Client: A phenylalanine on one of the target's helices stands out at this site, among methionine, proline and leucine side chains. The target is a DUF397 domain-containing protein from Streptomyces, possibly just one domain, and the binder is a 63-residue minibinder.

Target: MAHERFHQGDGSARYEGPATVVFPDGREAAVIASLMLRLDPSTVPDFSYDRHSTWGGSLTLAGDDEVDLFDAAPGILRLPDGRVGSFMATSGPREAGCSGLGPAPFGQAWDH

Starting binder: SEYYESVFESLLKTIKDLGFVDSREAFAKIVKDAEKNGASDAEKDHIIDKMILFIELKLKRRQ

Computed backbone of the complex, before any changes:
């Protein structure tokens, strides 16, 4: 399953593609993620390379798993390249709001 | 700071007392990682807001 990364315009980024949710009990489920990363105006980055930003979006179970995405509260979202981020699911069972709880697992600088 | 330590301890205790032991453990790890990585006050406030939201959402789901 391929994924694509989006450009950063004004310091924001998007990720749409496959991901894995790791639940607090260690179970894993495949999802399709639609996420956005935004700079928080109150924490605008400076030369300290601080990543004060918010991220979130939606997750949808990709298969017929008998799990409730709302149980990923909090959970870990793992991207195909292995990067991870902590999040809290805000709904379920098969579609969930995703609210980030720390650095986003996407949104690294793109150049070209 | 002593303020953030007190608030995090109180929220973690509340989550545990409500019966969400696995969630409490997972939040504790998030807090520990944030402190280890030098999280700003704004980042800590964000985590606190989400822990409060977690409590609100789980109580509402009980109907």
């Amino acid at each position: 399953m391929a994924h694509e990364r989006f450009h950063q315009g004004d310091g924001s980024a998007r990720y749409e593609g496959p991901a894995t949710v790791v639940f607090p009990d260690g179970r894993e489920a495949a999802v399709i993620a639609s996420l956005m990363l935004r700079l928080d105006p109150s924490t605008v980055p400076d030369f300290s390379y601080d990543r004060h930003s918010t991220w979130g979006g939606s997750l949808t179970l990709a298969g017929d798993d008998e799990v409730d995405l709302f149980d990923a509260a909090p959970g870990i979202l793992r991207l195909p390249d292995g990067r991870v981020g902590s999040f809290m699911a805000t709904s379920g069972p098969r579609e969930a709001g995703c609210s980030g709880l720390g650095p986003a697992p996407f949104g690294q600088a793109w150049d070209h | 700071s002593e303020y953030y330590e007190s608030v995090f301890e109180s929220l973690l205790k509340t989550i545990k007392d409500l019966g969400f032991v696995d969630s409490r453990e997972a939040f504790a790890k998030i807090v520990k990682d944030a402190e280890k990585n030098g999280a700003s006050d704004a980042e800590k406030d964000h985590i606190i807001d989400k822990m409060i939201l977690f409590i609100e959402l789980k109580l509402k789901r009980r109907q």

How do they meet?

Consultant: Binder helix 2 lies against the target's Pro24, Ala73 and Pro74, while helix 3 runs past its Phe70, Met88 and Ser99 to Leu101. All structures and binding effects here are computed estimates that no experiment has checked.

Client: Each trial alters the parent sequence, the best binder so far. What does K58I, in helix 3, do?

Consultant: Predicted affinity decreases. Lys58 packs against the target's Phe70 and hydrogen-bonds to its backbone. Isoleucine keeps the packing but cannot donate that bond, which may explain the loss, although the binder also shifts position.

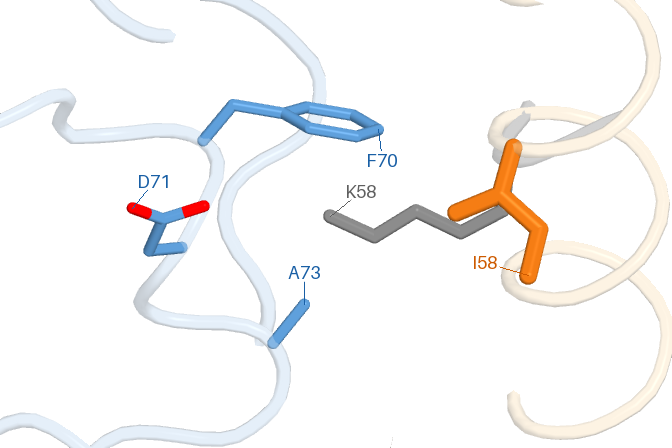
K58I near target Phe70 and Asp71, with the old side chain gray, the new one orange and target residues blue. Throughout, dashed lines are the polar contacts of just the one model drawn; the description keeps to bonds found in a majority of the models.

Client: What about F27K in helix 2 with F54Y in helix 3?

Consultant: The pair ranks far lower, and no reliable binding arrangement emerges. The original rings rest on the target's Pro74 and Ala73, respectively. Adding a charge and a hydroxyl may spoil this nonpolar patch, but their effects cannot be separated.

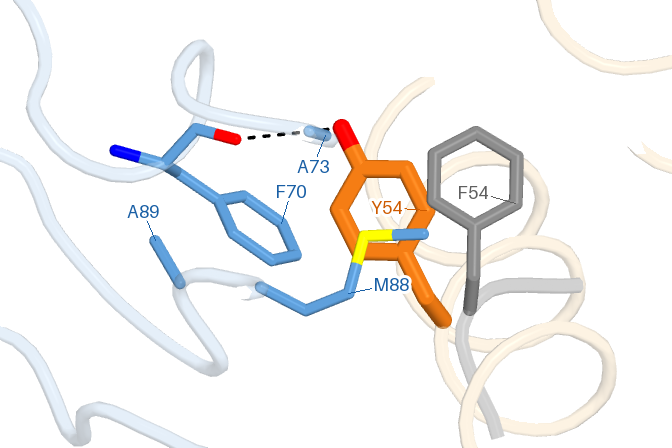
F54Y beside target Phe70, Ala73 and Met88.

Client: And K50L, in the middle of helix 3?

Consultant: It is expected to be a stronger binder. Leucine gives up lysine's hydrogen bond to target Ser99 but still packs against Met88, Ser99 and Leu101. This largely greasy surface probably prefers an uncharged partner. Binder Glu43 also moves away from the like-charged target Asp50. K50L enters the parent sequence.

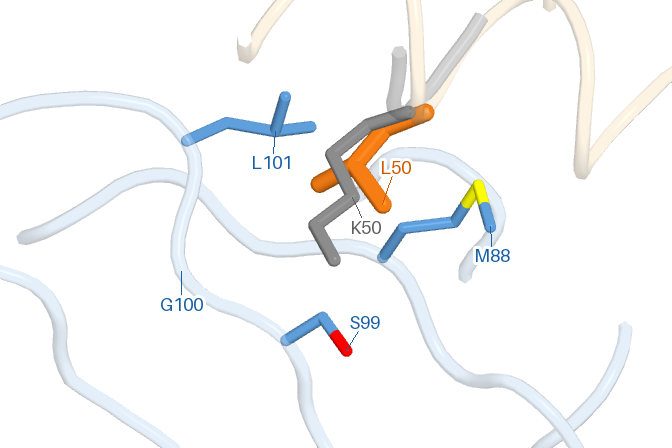
K50L with target Met88, Ser99 and Leu101.

Client: How do S23A in helix 2 and L53F in helix 3 fare together?

Consultant: They come out far behind in the prediction, with the binder's placement uncertain. Alanine lacks the hydroxyl that Ser23 offers the target's Ala73 backbone, and phenylalanine may crowd target Met88, where Leu53 sits. Either could be responsible.

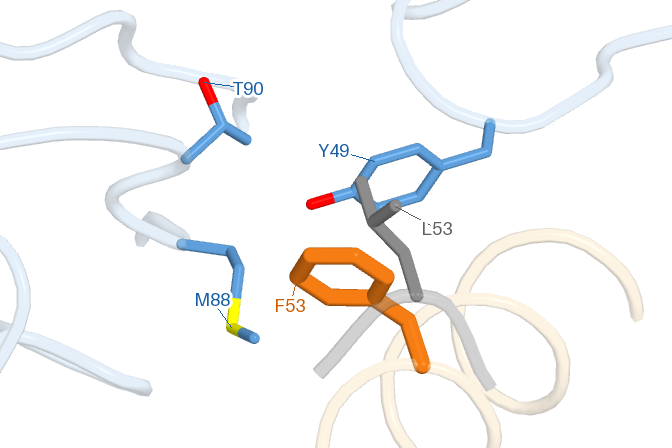
L53F near target Met88 and Thr90.

Client: What happens with L57Y, further along helix 3?

Consultant: Predicted affinity decreases sharply. Leu57 lies against the target's Phe70 and Thr90. Tyrosine keeps Phe70 and hydrogen-bonds to target Asp68, but the binder shifts and its Phe54 leaves target Met88. The ring may be too bulky for the original fit.

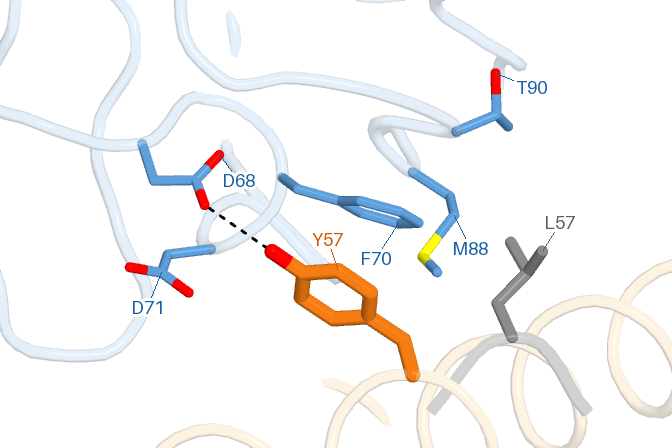
L57Y among target Asp68, Phe70 and Thr90.

Client: And F27Q alone?

Consultant: It is expected to be a much weaker binder, with no dependable docking. Aromatic rings stack well on proline, and a polar amide is presumably a poor replacement against the target's Pro74.

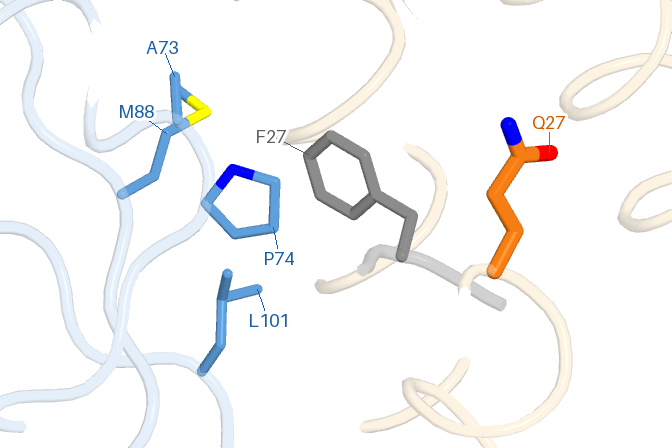
F27Q laid onto the earlier design's pose, near target Ala73 and Pro74.

Client: Suppose F27A comes with E43R, early in helix 3?

Consultant: That ranks far lower, and the complex is poorly defined. Alanine removes the ring from target Pro74, while arginine reverses a charge that only grazes target His52. F27Q makes position 27 the likelier cause, though this trial cannot establish it.

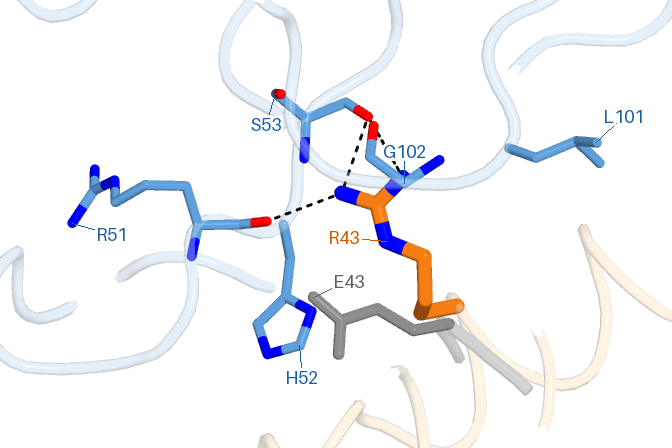
E43R near target Arg51 and His52.

Client: What of A42S with K58P, both in helix 3?

Consultant: They are expected to reduce affinity greatly, and no convincing complex forms. In this parent sequence, Ala42 only brushes target His52, and Lys58 only brushes target Phe70 and Asp71. Proline could disrupt the helix, but serine's share is unknown.

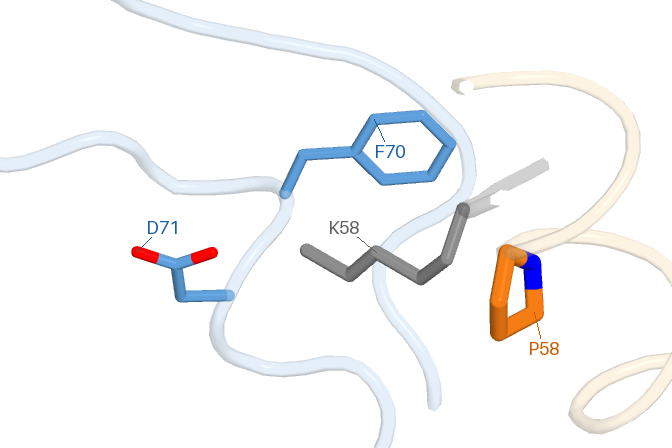
K58P beside target Phe70 and Asp71.

Client: And A26K in helix 2 with K58M?

Consultant: This variant falls far behind in the prediction, without a trustworthy pose. Ala26 sits against the target's Pro74, where lysine may not fit, and methionine removes the charge near target Asp71. Neither substitution is tested alone.

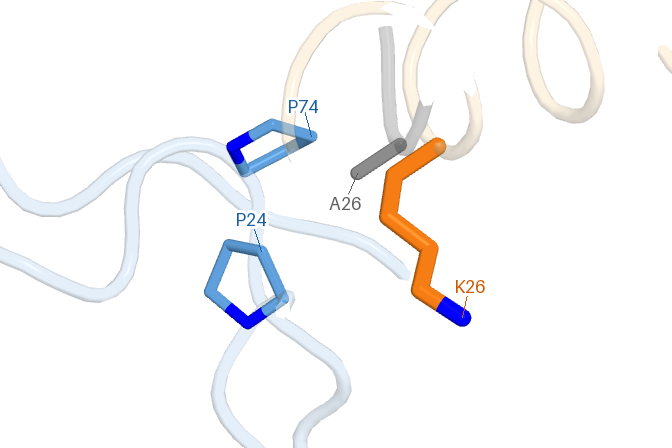
A26K near target Pro24 and Pro74.

Client: What does I47R do in helix 3?

Consultant: Predicted affinity drops steeply. Ile47 makes only glancing contact with the target's Leu101, whereas arginine packs against it, so the contacts don't explain the result. A charge may be unwelcome beside that hydrophobic residue.

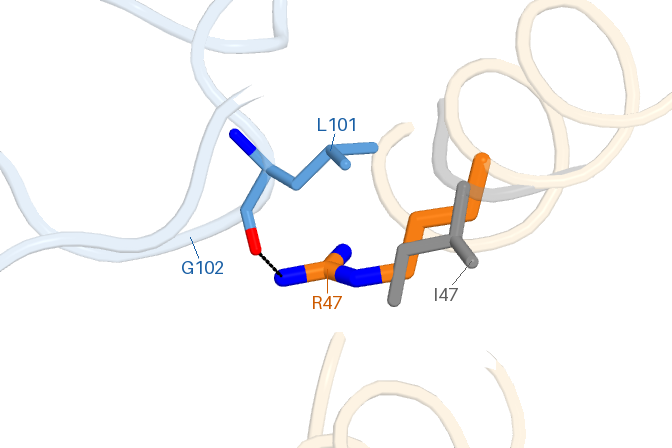
I47R with target Leu101 and Gly102.

Client: How about F27L?

Consultant: It ranks lower. Leucine still packs on the target's Pro74, but binder Leu53 loses contact with target Met88. The penalty is milder than with glutamine, suggesting that hydrophobicity helps here and a broad ring helps more.

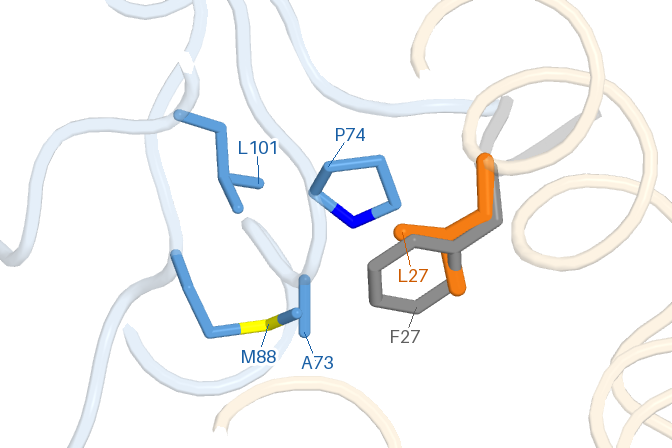
F27L beside target Ala73 and Pro74.

Client: And A42L with L57F?

Consultant: The combination is expected to be a weaker binder. Position 42 still only skims target His52, while Phe57 keeps target Phe70 but loses Thr90. This echoes tyrosine's poor fit, though A42L may contribute.

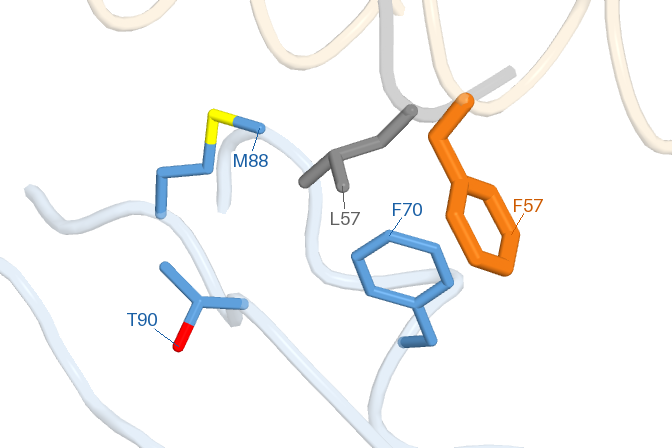
L57F among target Phe70, Met88 and Thr90.

Client: What about H46Q and L53V, both in helix 3?

Consultant: They come out far behind in the prediction. His46 hydrogen-bonds to the target's Gly100 backbone, which glutamine hardly reaches. Valine still contacts target Met88, but is shorter and less suited to helices than leucine. Both could matter.

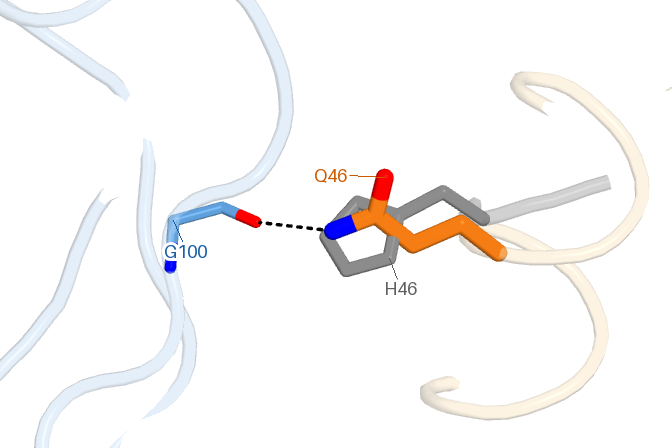
H46Q beside target Gly100.

Client: And S23L by itself?

Consultant: It is expected to reduce affinity severely, leaving the binding mode unresolved. Like alanine, leucine cannot make serine's hydrogen bond to the target's Ala73 backbone, so that bond may anchor helix 2. Extra bulk could also interfere.

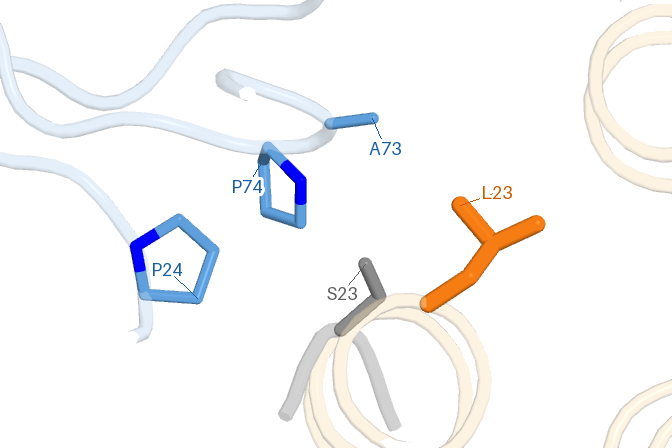
S23L near target Pro24, Ala73 and Pro74.

Client: What does K58S give?

Consultant: Predicted affinity decreases. Lysine's light touch on target Phe70 and Asp71 gives way to no lasting contact, the binder shifts, and its Leu57 leaves target Thr90. Serine is probably too short.

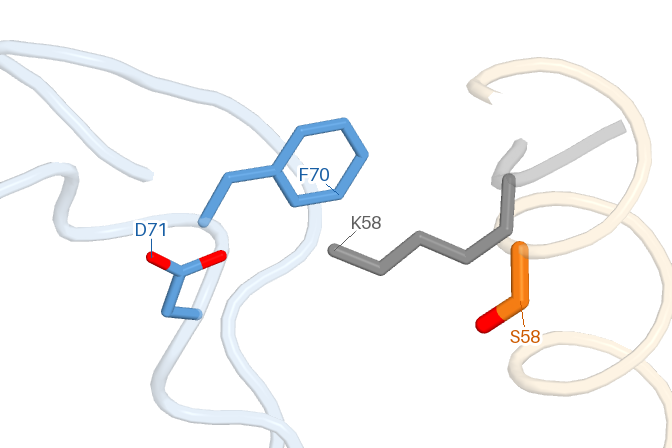
K58S near target Phe70 and Asp71.

Client: And E9D in helix 1 with K58R?

Consultant: This is expected to be a much stronger binder. Arg58 packs against the target's Phe70 and hydrogen-bonds to its backbone, as a long side chain tipped with donors can. Position 9 has no stable target contact before or after, so arginine is the likelier contributor, though it is not isolated. Both substitutions join the parent sequence.

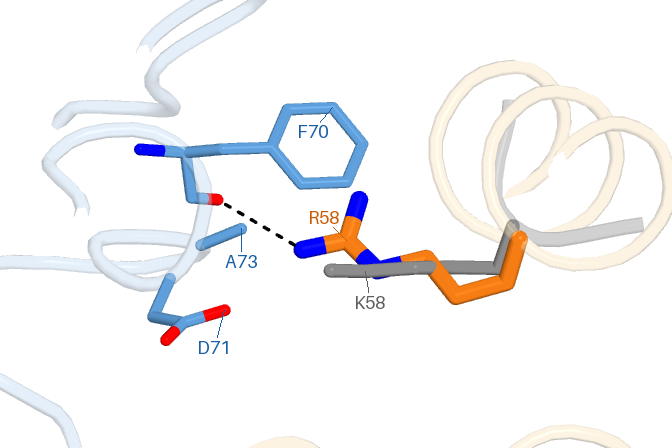
K58R with target Phe70, Asp71 and Ala73.

Client: What follows from L57A?

Consultant: Predicted affinity is about unchanged, so Leu57 stays. Alanine still meets target Phe70 while losing Thr90. That contact therefore seems dispensable, and bulk better explains the trouble with aromatic rings here.

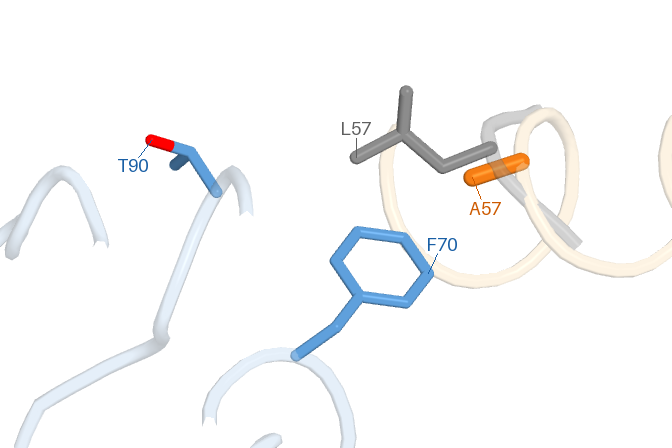
L57A beside target Phe70 and Thr90.

Client: And E43I?

Consultant: It ranks about level and is not kept. Glutamate grazes the target's Arg51 and His52, whereas isoleucine packs against its Tyr49 and Asp50. Binder Ala34, Asn37 and Ala39 also reach Tyr49, yet these added contacts bring no predicted gain.

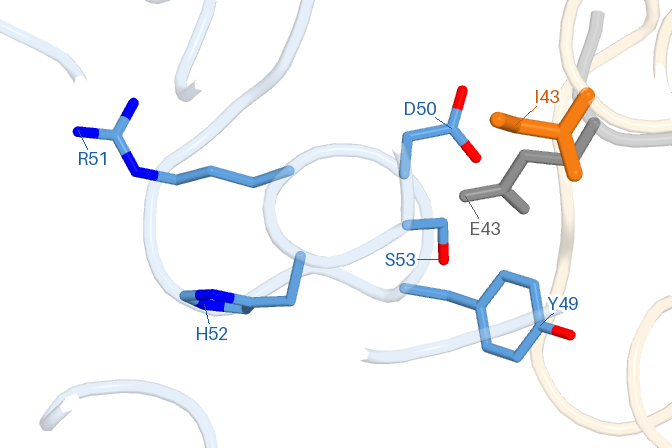
E43I near target Tyr49, Asp50, Arg51 and His52.

Client: What about I30S in helix 2 with F54W?

Consultant: They rank far lower, and the binder finds no credible placement. Ile30 spans the target's Pro74, Ser86 and Leu101, while Phe54 covers its Ala73 and Met88. Serine may leave a cavity and tryptophan may overfill its space, but the effects are entangled.

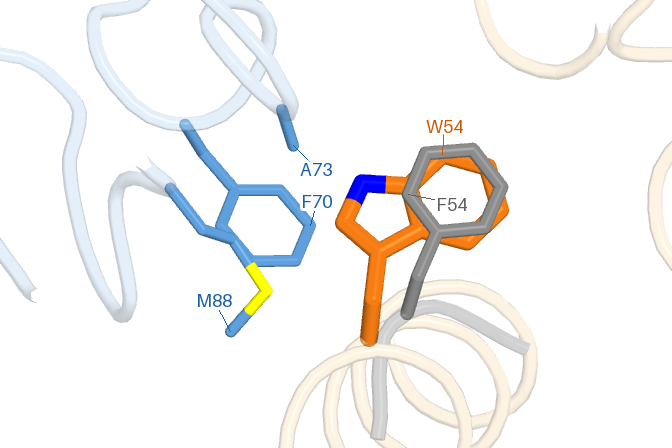
F54W among target Phe70, Ala73 and Met88.

Client: Which design is best overall?

Consultant: The one carrying E9D, K50L and K58R. It comes out far ahead of the start in the prediction, with a confidently modeled interface.

Final binder: SEYYESVFDSLLKTIKDLGFVDSREAFAKIVKDAEKNGASDAEKDHIIDLMILFIELRLKRRQ

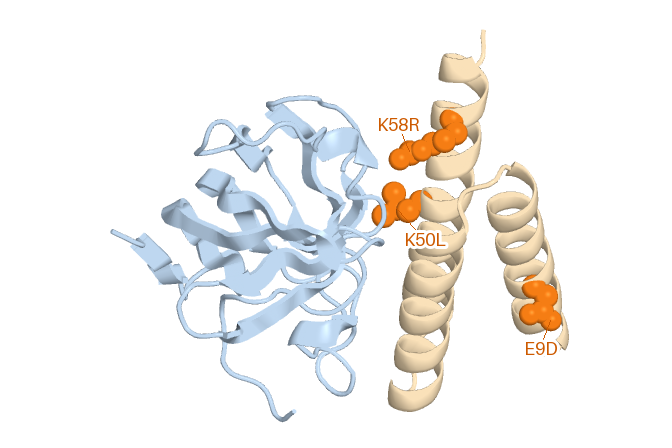
The final complex, target pale blue and binder pale orange, with the side chains changed by E9D, K50L and K58R as orange spheres.

Client: So what does this target want from a binder?

Consultant: The predictions favor a hydrophobic core: Phe27 on the target's Pro74, Leu50 against its Met88 and Leu101, and isoleucine over arginine at position 47. Binder Ala26, Ile30, Leu53 and Phe54 complete that surface, though they are only changed in pairs.

Around it, they favor hydrogen bonds to the target's backbone: Ser23 to Ala73, Arg58 to Phe70 and, less certainly, His46 to Gly100. Position 57 accepts leucine or alanine, and position 43 glutamate or isoleucine. They disfavor charged or polar side chains in the core, aromatic rings at 57, loss of the hydroxyl at 23, and short or nonpolar residues at 58.